The target is an HPt domain-containing protein from Neosynechococcus sphagnicola.

Target sequence: MQEPSHQNDPPSENPINWEFLHQLSDGDTEFQMELLDVFVTDTQSNLDLIKTAIAAQDCRGVEQSAHRIKGASGSLGITAMQSVAATLEDQARDQQLTDAIELLSRLEWLLQTVEAAGSLAS

Starting nanobody, numbered sequentially along its chain: QVQLVESGGGLVQPGGRLRLSCAASGFTFSLAYMQWYRQSPGTERELVAAINAAGDFTDYGDSVKGRFTISRDNAKTTVYLEMNSLKPEDTATYYCSASVIFTEYWGRGTQVTVSS

A model of the two together, with the target as the first chain:
């Protein structure tokens, strides 16, 4: 289930800013993996909430969960997810859910990419 | 305890400039995704500017692009909003926000009034 943005996805593109995480963790790989694990777990929970909120036409629910993903992504330097979550949040705030399924699918794909990248680094 | 303290607001004429500061304490600032929001009476708050924890990505609301600049100083645990070419429409309470992974903190806000 690939949801290409139809942007250039460079062959070596990595959604994780390893330089930032290494600086943040002072090279502690175990701490890096704990941060990514919390991120993956809690983001998946928020994506499940978004899916439910879209089905219920609950714009506020979509906005709130997208906001949380945006903040966590920005905190960990995961810019691709930060950008998509911000778009979803803005659209939901304007009560526009037309693109919500597409944006959710992009976030799901990006999260799988983050999870895979984290597993390979361990 | 977590604190976010905004300052630098005030009354200014159209075309003027202001610099807002948000001094942060009580959390690991280098993990913080920092944002400025604003809200006028009778409206929903809106994003003004954001800077990610790494400091390498910024975002701005459409109405302020090219006029406002967000920056951060990790040594002073402070985020700034440089506001140029101010318009009456920029009149609002400006709030500082910090996201540390999934935990979010808010300041009490500072008033900016742009009036001729």

Every structure and effect on binding described here is a computational prediction, not a measurement.

## Variant 1: V100L

The V100L variant is predicted to bind the target far worse than the starting design. The binder's Val100, in CDR3, only grazes the target's Ser75, yet with leucine there the complex cannot be modelled with confidence. So light a contact does not explain the loss; valine may instead help to shape the loop. The starting design remains the running best.

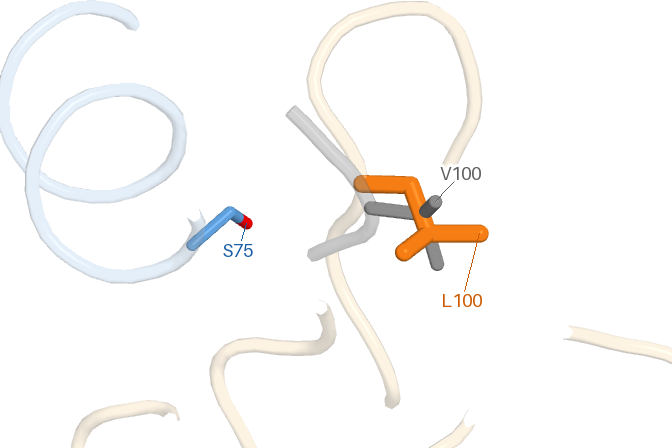
V100L beside the target's Ser75, with the old side chain in gray, the new one in orange and target residues in blue. The close-ups each come from a single predicted structure, whose polar contacts are dashed; the text goes by what most predictions agree on, which may be fewer bonds.

## Variant 2: L31K/E104Q

Against the running best, L31K/E104Q is predicted to make a much poorer binder. In CDR1, Leu31 rests against the target's Leu24, and its backbone hydrogen-bonds to Ser75. In CDR3, Glu104 hydrogen-bonds to the target's His67. The variant has no reliable modelled position on the target. A charge beside a hydrophobic surface could be responsible, as could the loss of the carboxylate, but the effects cannot be separated. Both mutations are dropped.

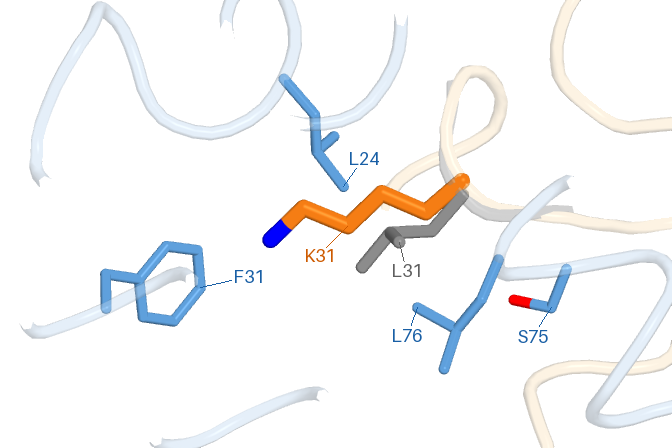
L31K, with the variant laid onto the earlier design's pose, near the target's Leu24, Phe31, Ser75 and Leu76.

## Variant 3: F102R

With F102R, the binder is expected to bind less tightly. Its CDR3 residue Phe102 lies among the target's Phe39, Asp42, Thr43, Arg68 and Ala72, whereas arginine only brushes Val38 and Asp42. A flexible, charged chain probably fills this site less well than a flat ring, even with an aspartate nearby. Phe102 stays.

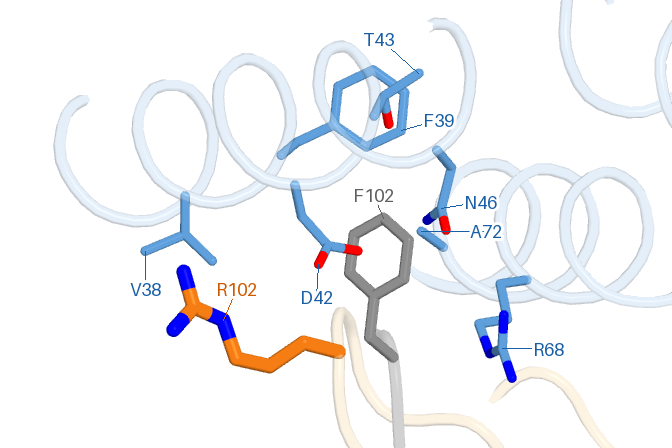
F102R among the target's Val38, Phe39, Asp42, Thr43, Arg68 and Ala72.

## Variant 4: F57Y

F57Y appears to have little effect on predicted binding. The binder's Phe57, in CDR2, leans on the target's Gln82, and tyrosine extends the contact to Thr79 and Ser83. This polar surface seems to accept the hydroxyl without rewarding it, and the mutation is not kept.

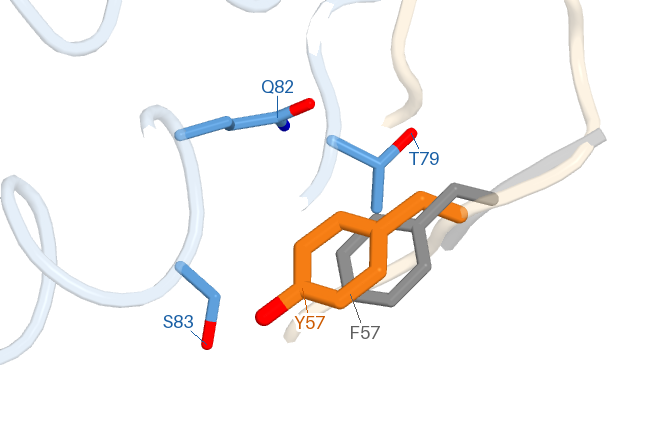
F57Y beside the target's Thr79, Gln82 and Ser83.

## Variant 5: Y33Q/N52V

If the binder takes on Y33Q/N52V, its predicted engagement with the target is severely impaired. Tyr33 in CDR1 covers the target's Lys70, Gly71 and Gly74, and Asn52 in CDR2 also meets Gly74. Glycines leave the helix backbone exposed, so the fit here may depend closely on side-chain shape. The variant yields no trustworthy complex, and neither mutation can be blamed individually. Both are discarded.

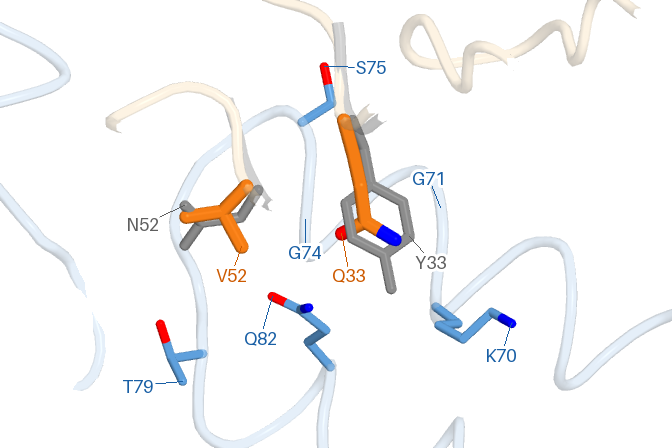
Y33Q/N52V, with the variant laid onto the earlier design's pose, near the target's Lys70, Gly71, Gly74 and Gln82.

## Variant 6: I101L

The I101L variant is predicted to bind the target better. The backbone of the binder's Ile101, in CDR3, hydrogen-bonds to the target's Ala72 and Ser75. Leucine preserves these bonds and adds contact with the target's Leu76. The two side chains are isomers, but leucine branches farther from the backbone, which probably lets it reach this hydrophobic surface. The variant becomes the running best.

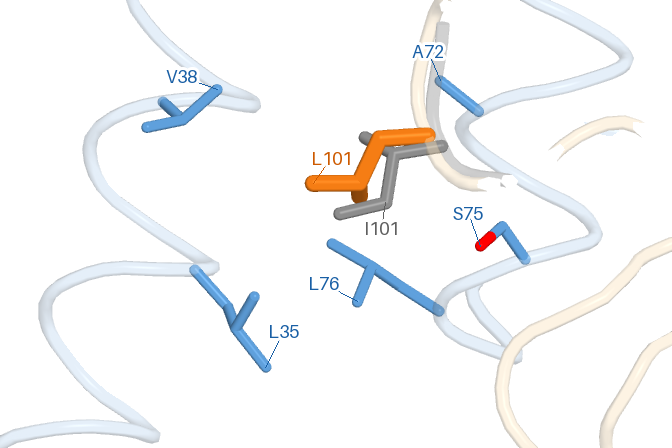
I101L near the target's Leu35, Val38, Ala72, Ser75 and Leu76.

## Variant 7: D56Q

Against the running best, D56Q is predicted to give a poorer binder. Asp56, at the edge of the interface in CDR2, lightly touches the target's Asn17 and Thr79; glutamine makes no lasting contact. These faint contacts say little about the cause, although the short carboxylate may help to hold the CDR2 turn. Asp56 is retained.

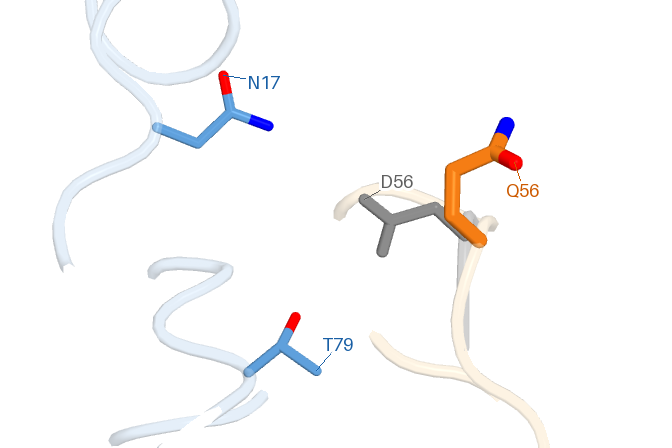
D56Q near the target's Asn17 and Thr79.

## Variant 8: A54P/F57W

With A54P/F57W, the binder is expected to bind more tightly. Both mutations lie in CDR2. Proline keeps alanine's contact with the target's Phe20 and adds the loop residue Gly77. In the running best, Phe57 meets the target's Thr79 and Gln82; tryptophan also reaches Ala86 and hydrogen-bonds to Ser83. The binder's Asn52 now settles against Gln82 as well.

Proline may stiffen the loop, while the indole offers a broader face and a hydrogen-bond donor, but neither can be credited alone. Both join I101L in the running best.

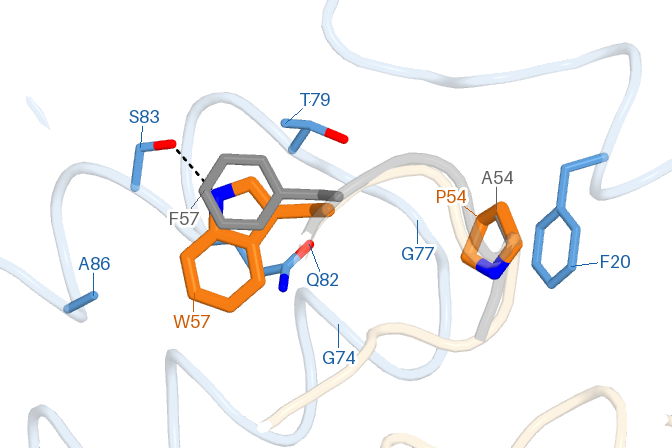
A54P/F57W against the target's Phe20, Gly77, Thr79, Gln82, Ser83 and Ala86.

## Variant 9: V100S

V100S appears to impair predicted binding greatly. Serine, like valine, just grazes the target's Ser75, but its neighbours change. The binder's Leu31 and Leu101 lose their backbone hydrogen bonds to Ser75, and its Ser99 leaves the target's Gly71. New contacts from Leu101 to the target's Phe39 and Ala72 do not compensate. This suggests that Val100 positions the residues around it, and it stays.

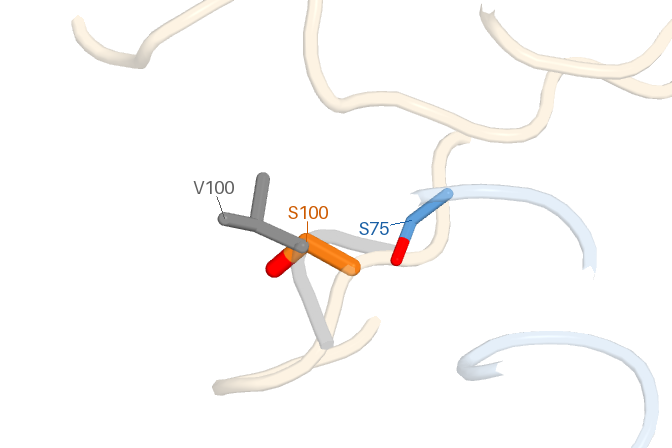
V100S beside the target's Ser75.

## Variant 10: V100A

If the binder takes on V100A, its engagement with the target is predicted to fall sharply. Alanine keeps the faint contact with the target's Ser75, so the contacts offer no explanation. With larger, smaller and polar replacements all faring badly, CDR3 probably depends on valine's particular β-branched shape. The running best is unchanged.

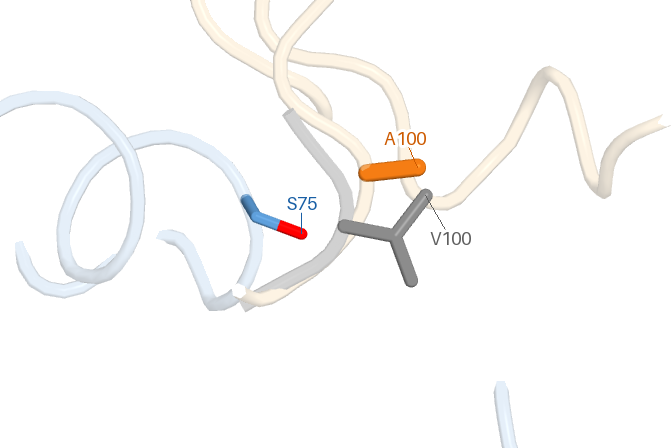
V100A beside the target's Ser75.

## Variant 11: L31Y

The L31Y variant is predicted to bind the target far worse. Tyrosine still meets the target's Leu24 and also reaches the target's Phe31, but the backbone hydrogen bond to Ser75 disappears. The bulkier ring may push CDR1 out of place, at a cost that the added contact cannot repay. The binder keeps Leu31.

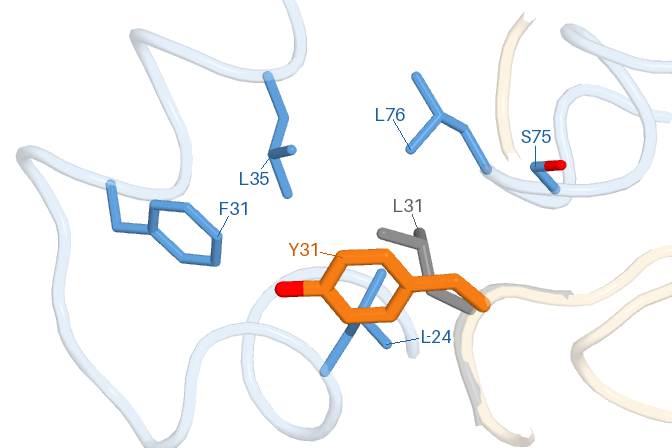
L31Y near the target's Leu24, Phe31, Leu35, Ser75 and Leu76.

## Variant 12: F102Y

Against the running best, F102Y is predicted to leave binding essentially unchanged. The ring stays among the target's Asp42, Thr43, Arg68 and Ala72, exchanges Phe39 for Ile69, and gains a hydrogen bond to Thr43. The aromatic ring seems to be what matters, with the new bond perhaps only offsetting the cost of burying a hydroxyl. The mutation is not carried forward.

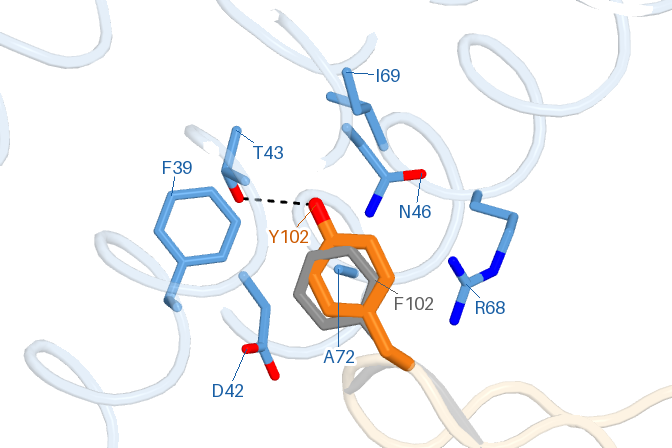
F102Y among the target's Phe39, Asp42, Thr43, Arg68, Ile69 and Ala72.

## Variant 13: A53V

With A53V, the binder is expected to bind much less tightly. Ala53 in CDR2 sits against the target's Phe20 and Ser75, and its backbone hydrogen-bonds to that of Gly74. Valine retains all of this, but the binder's Phe102, over in CDR3, loses the target's Phe39. Extra bulk in a tight space may shift the whole binder, though the contacts only partly account for so large a loss. Ala53 stays.

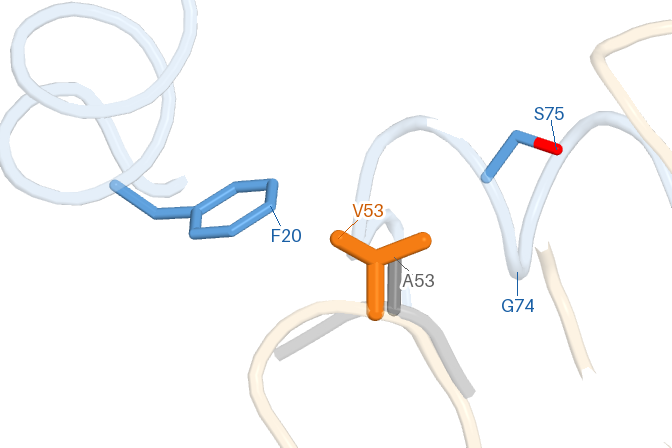
A53V against the target's Phe20, Gly74 and Ser75.

## Variant 14: P54R

P54R appears to weaken predicted binding markedly. Arginine still touches the target's Phe20 but gives up proline's contact with Gly77. Alanine and proline are both compact and nonpolar, so a long, charged chain is probably a poor match for this spot, and it may also loosen CDR2. The binder keeps Pro54.

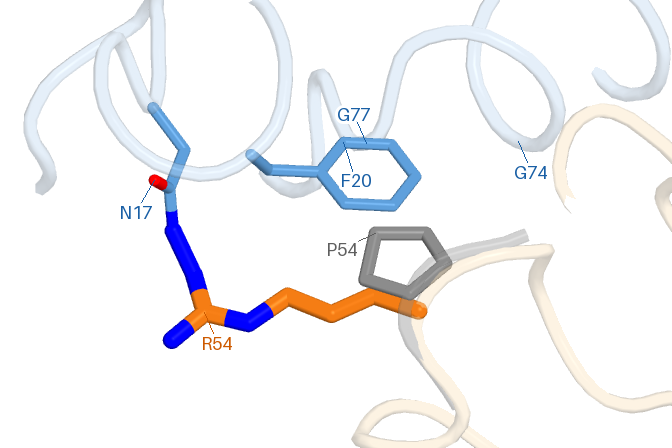
P54R near the target's Asn17, Phe20, Gly74 and Gly77.

## Variant 15: F102T/E104H

If the binder takes on F102T/E104H, its predicted engagement with the target is impaired. Of the target residues that surround Phe102, the smaller threonine reaches only Asp42. Histidine at position 104 loses glutamate's hydrogen bond to the target's His67 and finds no stable partner. Either loss in CDR3 could contribute, and neither mutation is kept.

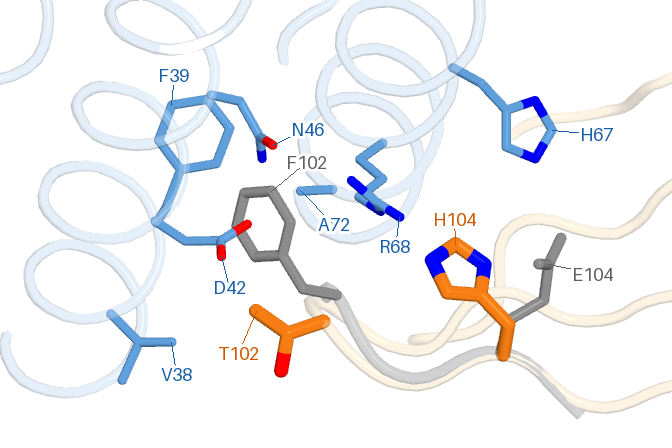
F102T/E104H near the target's Phe39, Asp42, His67, Arg68 and Ala72.

## Variant 16: Y33L

The Y33L variant is predicted to bind the target about as well as the running best. Leucine covers the same target residues as tyrosine: Lys70, Gly71 and Gly74. An aliphatic side chain can apparently supply this contact without a ring or hydroxyl. The running best does not change.

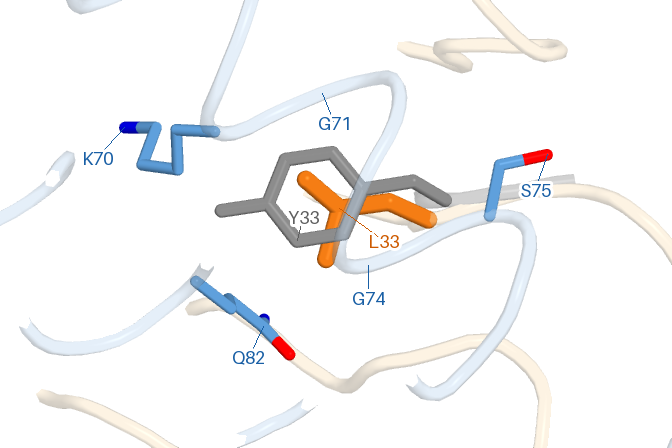
Y33L over the target's Lys70, Gly71 and Gly74.

## Variant 17: Y33H

Against the running best, Y33H is predicted to make a better binder. Histidine gives up the target's Lys70, remains over Gly71 and Gly74, and forms a hydrogen bond to Gln82. Its small ring seems to cover the glycines while offering a polar partner that neither tyrosine nor leucine supplies in that position. Y33H enters the running best.

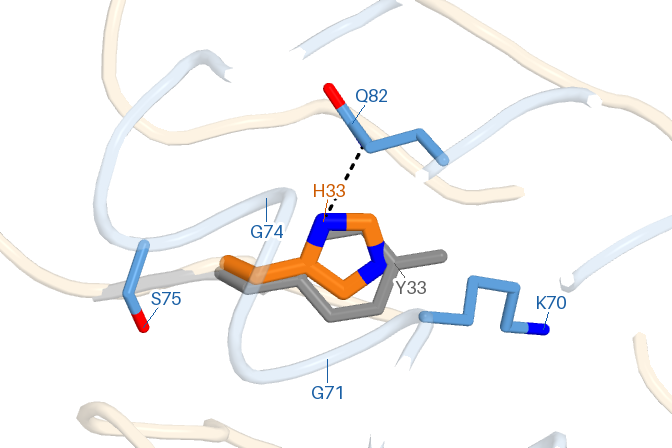
Y33H near the target's Lys70, Gly71, Gly74 and Gln82.

## Variant 18: L101A

With L101A, the binder is expected to bind far less tightly. In the running best, Leu101 nestles against the target's Val38 and Leu76. Alanine reaches neither, although the backbone hydrogen bonds to Ala72 and Ser75 survive. Together with I101L, this suggests that filling the hydrophobic site matters in its own right. Leu101 stays.

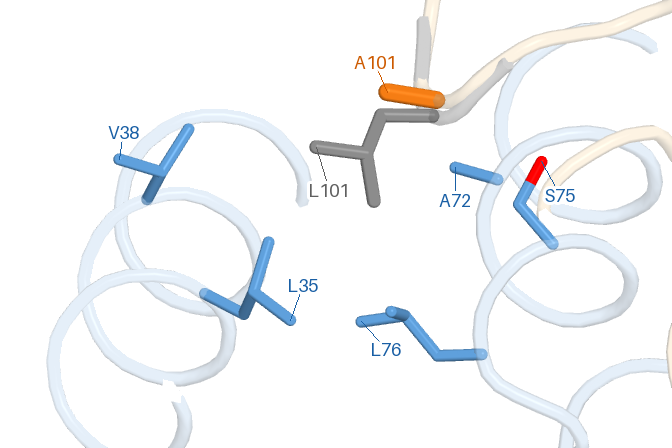
L101A near the target's Val38, Ala72, Ser75 and Leu76.

## Variant 19: S30D

S30D appears to make little difference to predicted binding. Serine and aspartate at this CDR1 position both merely skim the target's Phe20 and Leu24. The position is probably exposed enough for the charge to remain in water. The mutation is not adopted.

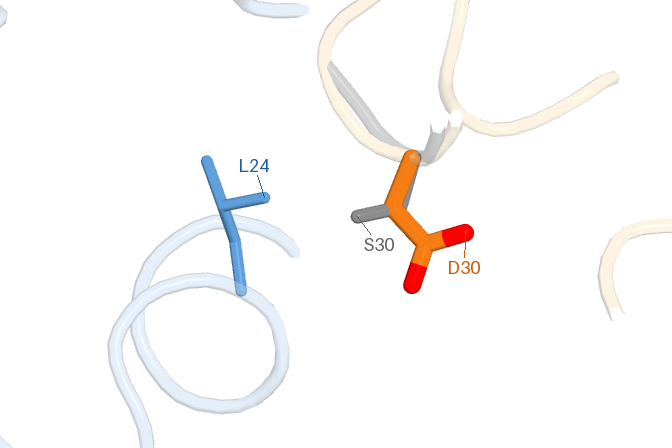
S30D near the target's Leu24.

## What the target wants from a binder

The best design overall carries Y33H/A54P/F57W/I101L and is predicted, with a confidently modelled interface, to bind far better than the starting nanobody.

Final sequence: QVQLVESGGGLVQPGGRLRLSCAASGFTFSLAHMQWYRQSPGTERELVAAINAPGDWTDYGDSVKGRFTISRDNAKTTVYLEMNSLKPEDTATYYCSASVLFTEYWGRGTQVTVSS

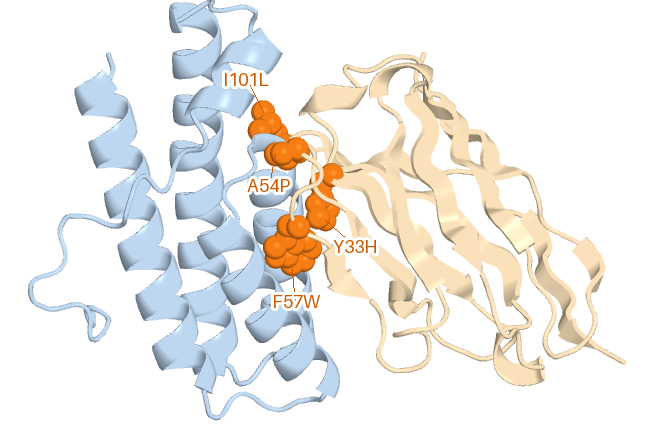
The whole final complex, with the target in pale blue, the binder in pale orange and the side chains that differ from the start as orange spheres.

The predictions favor a binder that fits closely over the target's helical stretch from Gly71 to Ser75, anchored by backbone hydrogen bonds from Leu31, Ala53, Ser99 and Leu101. CDR3 does best with leucine at 101, reaching the target's Val38 and Leu76, and an aromatic ring at 102, between Phe39 and Arg68. Valine is preferred at 100 despite its minimal contact. The binder's Glu104 pairs with the target's His67, although it is never changed alone.

In CDR1, the predictions favor leucine at 31 against the target's Leu24 and histidine at 33 for its bond to Gln82. In CDR2, they favor alanine at 53, aspartate at 56, and the combination of Pro54 by the target's Phe20 with Trp57 along Thr79 to Ala86. The binder's framework Glu44 forms a salt bridge with the target's Arg60, and its Asp59 lies near the like-charged Asp90, but neither position is tested.

The predictions argue against extra bulk at binder positions 31 and 53, arginine at 54 or 102, shortening residue 101, and replacing Val100. An added contact is most promising when it leaves the backbone hydrogen bonds and the neighbouring side chains undisturbed.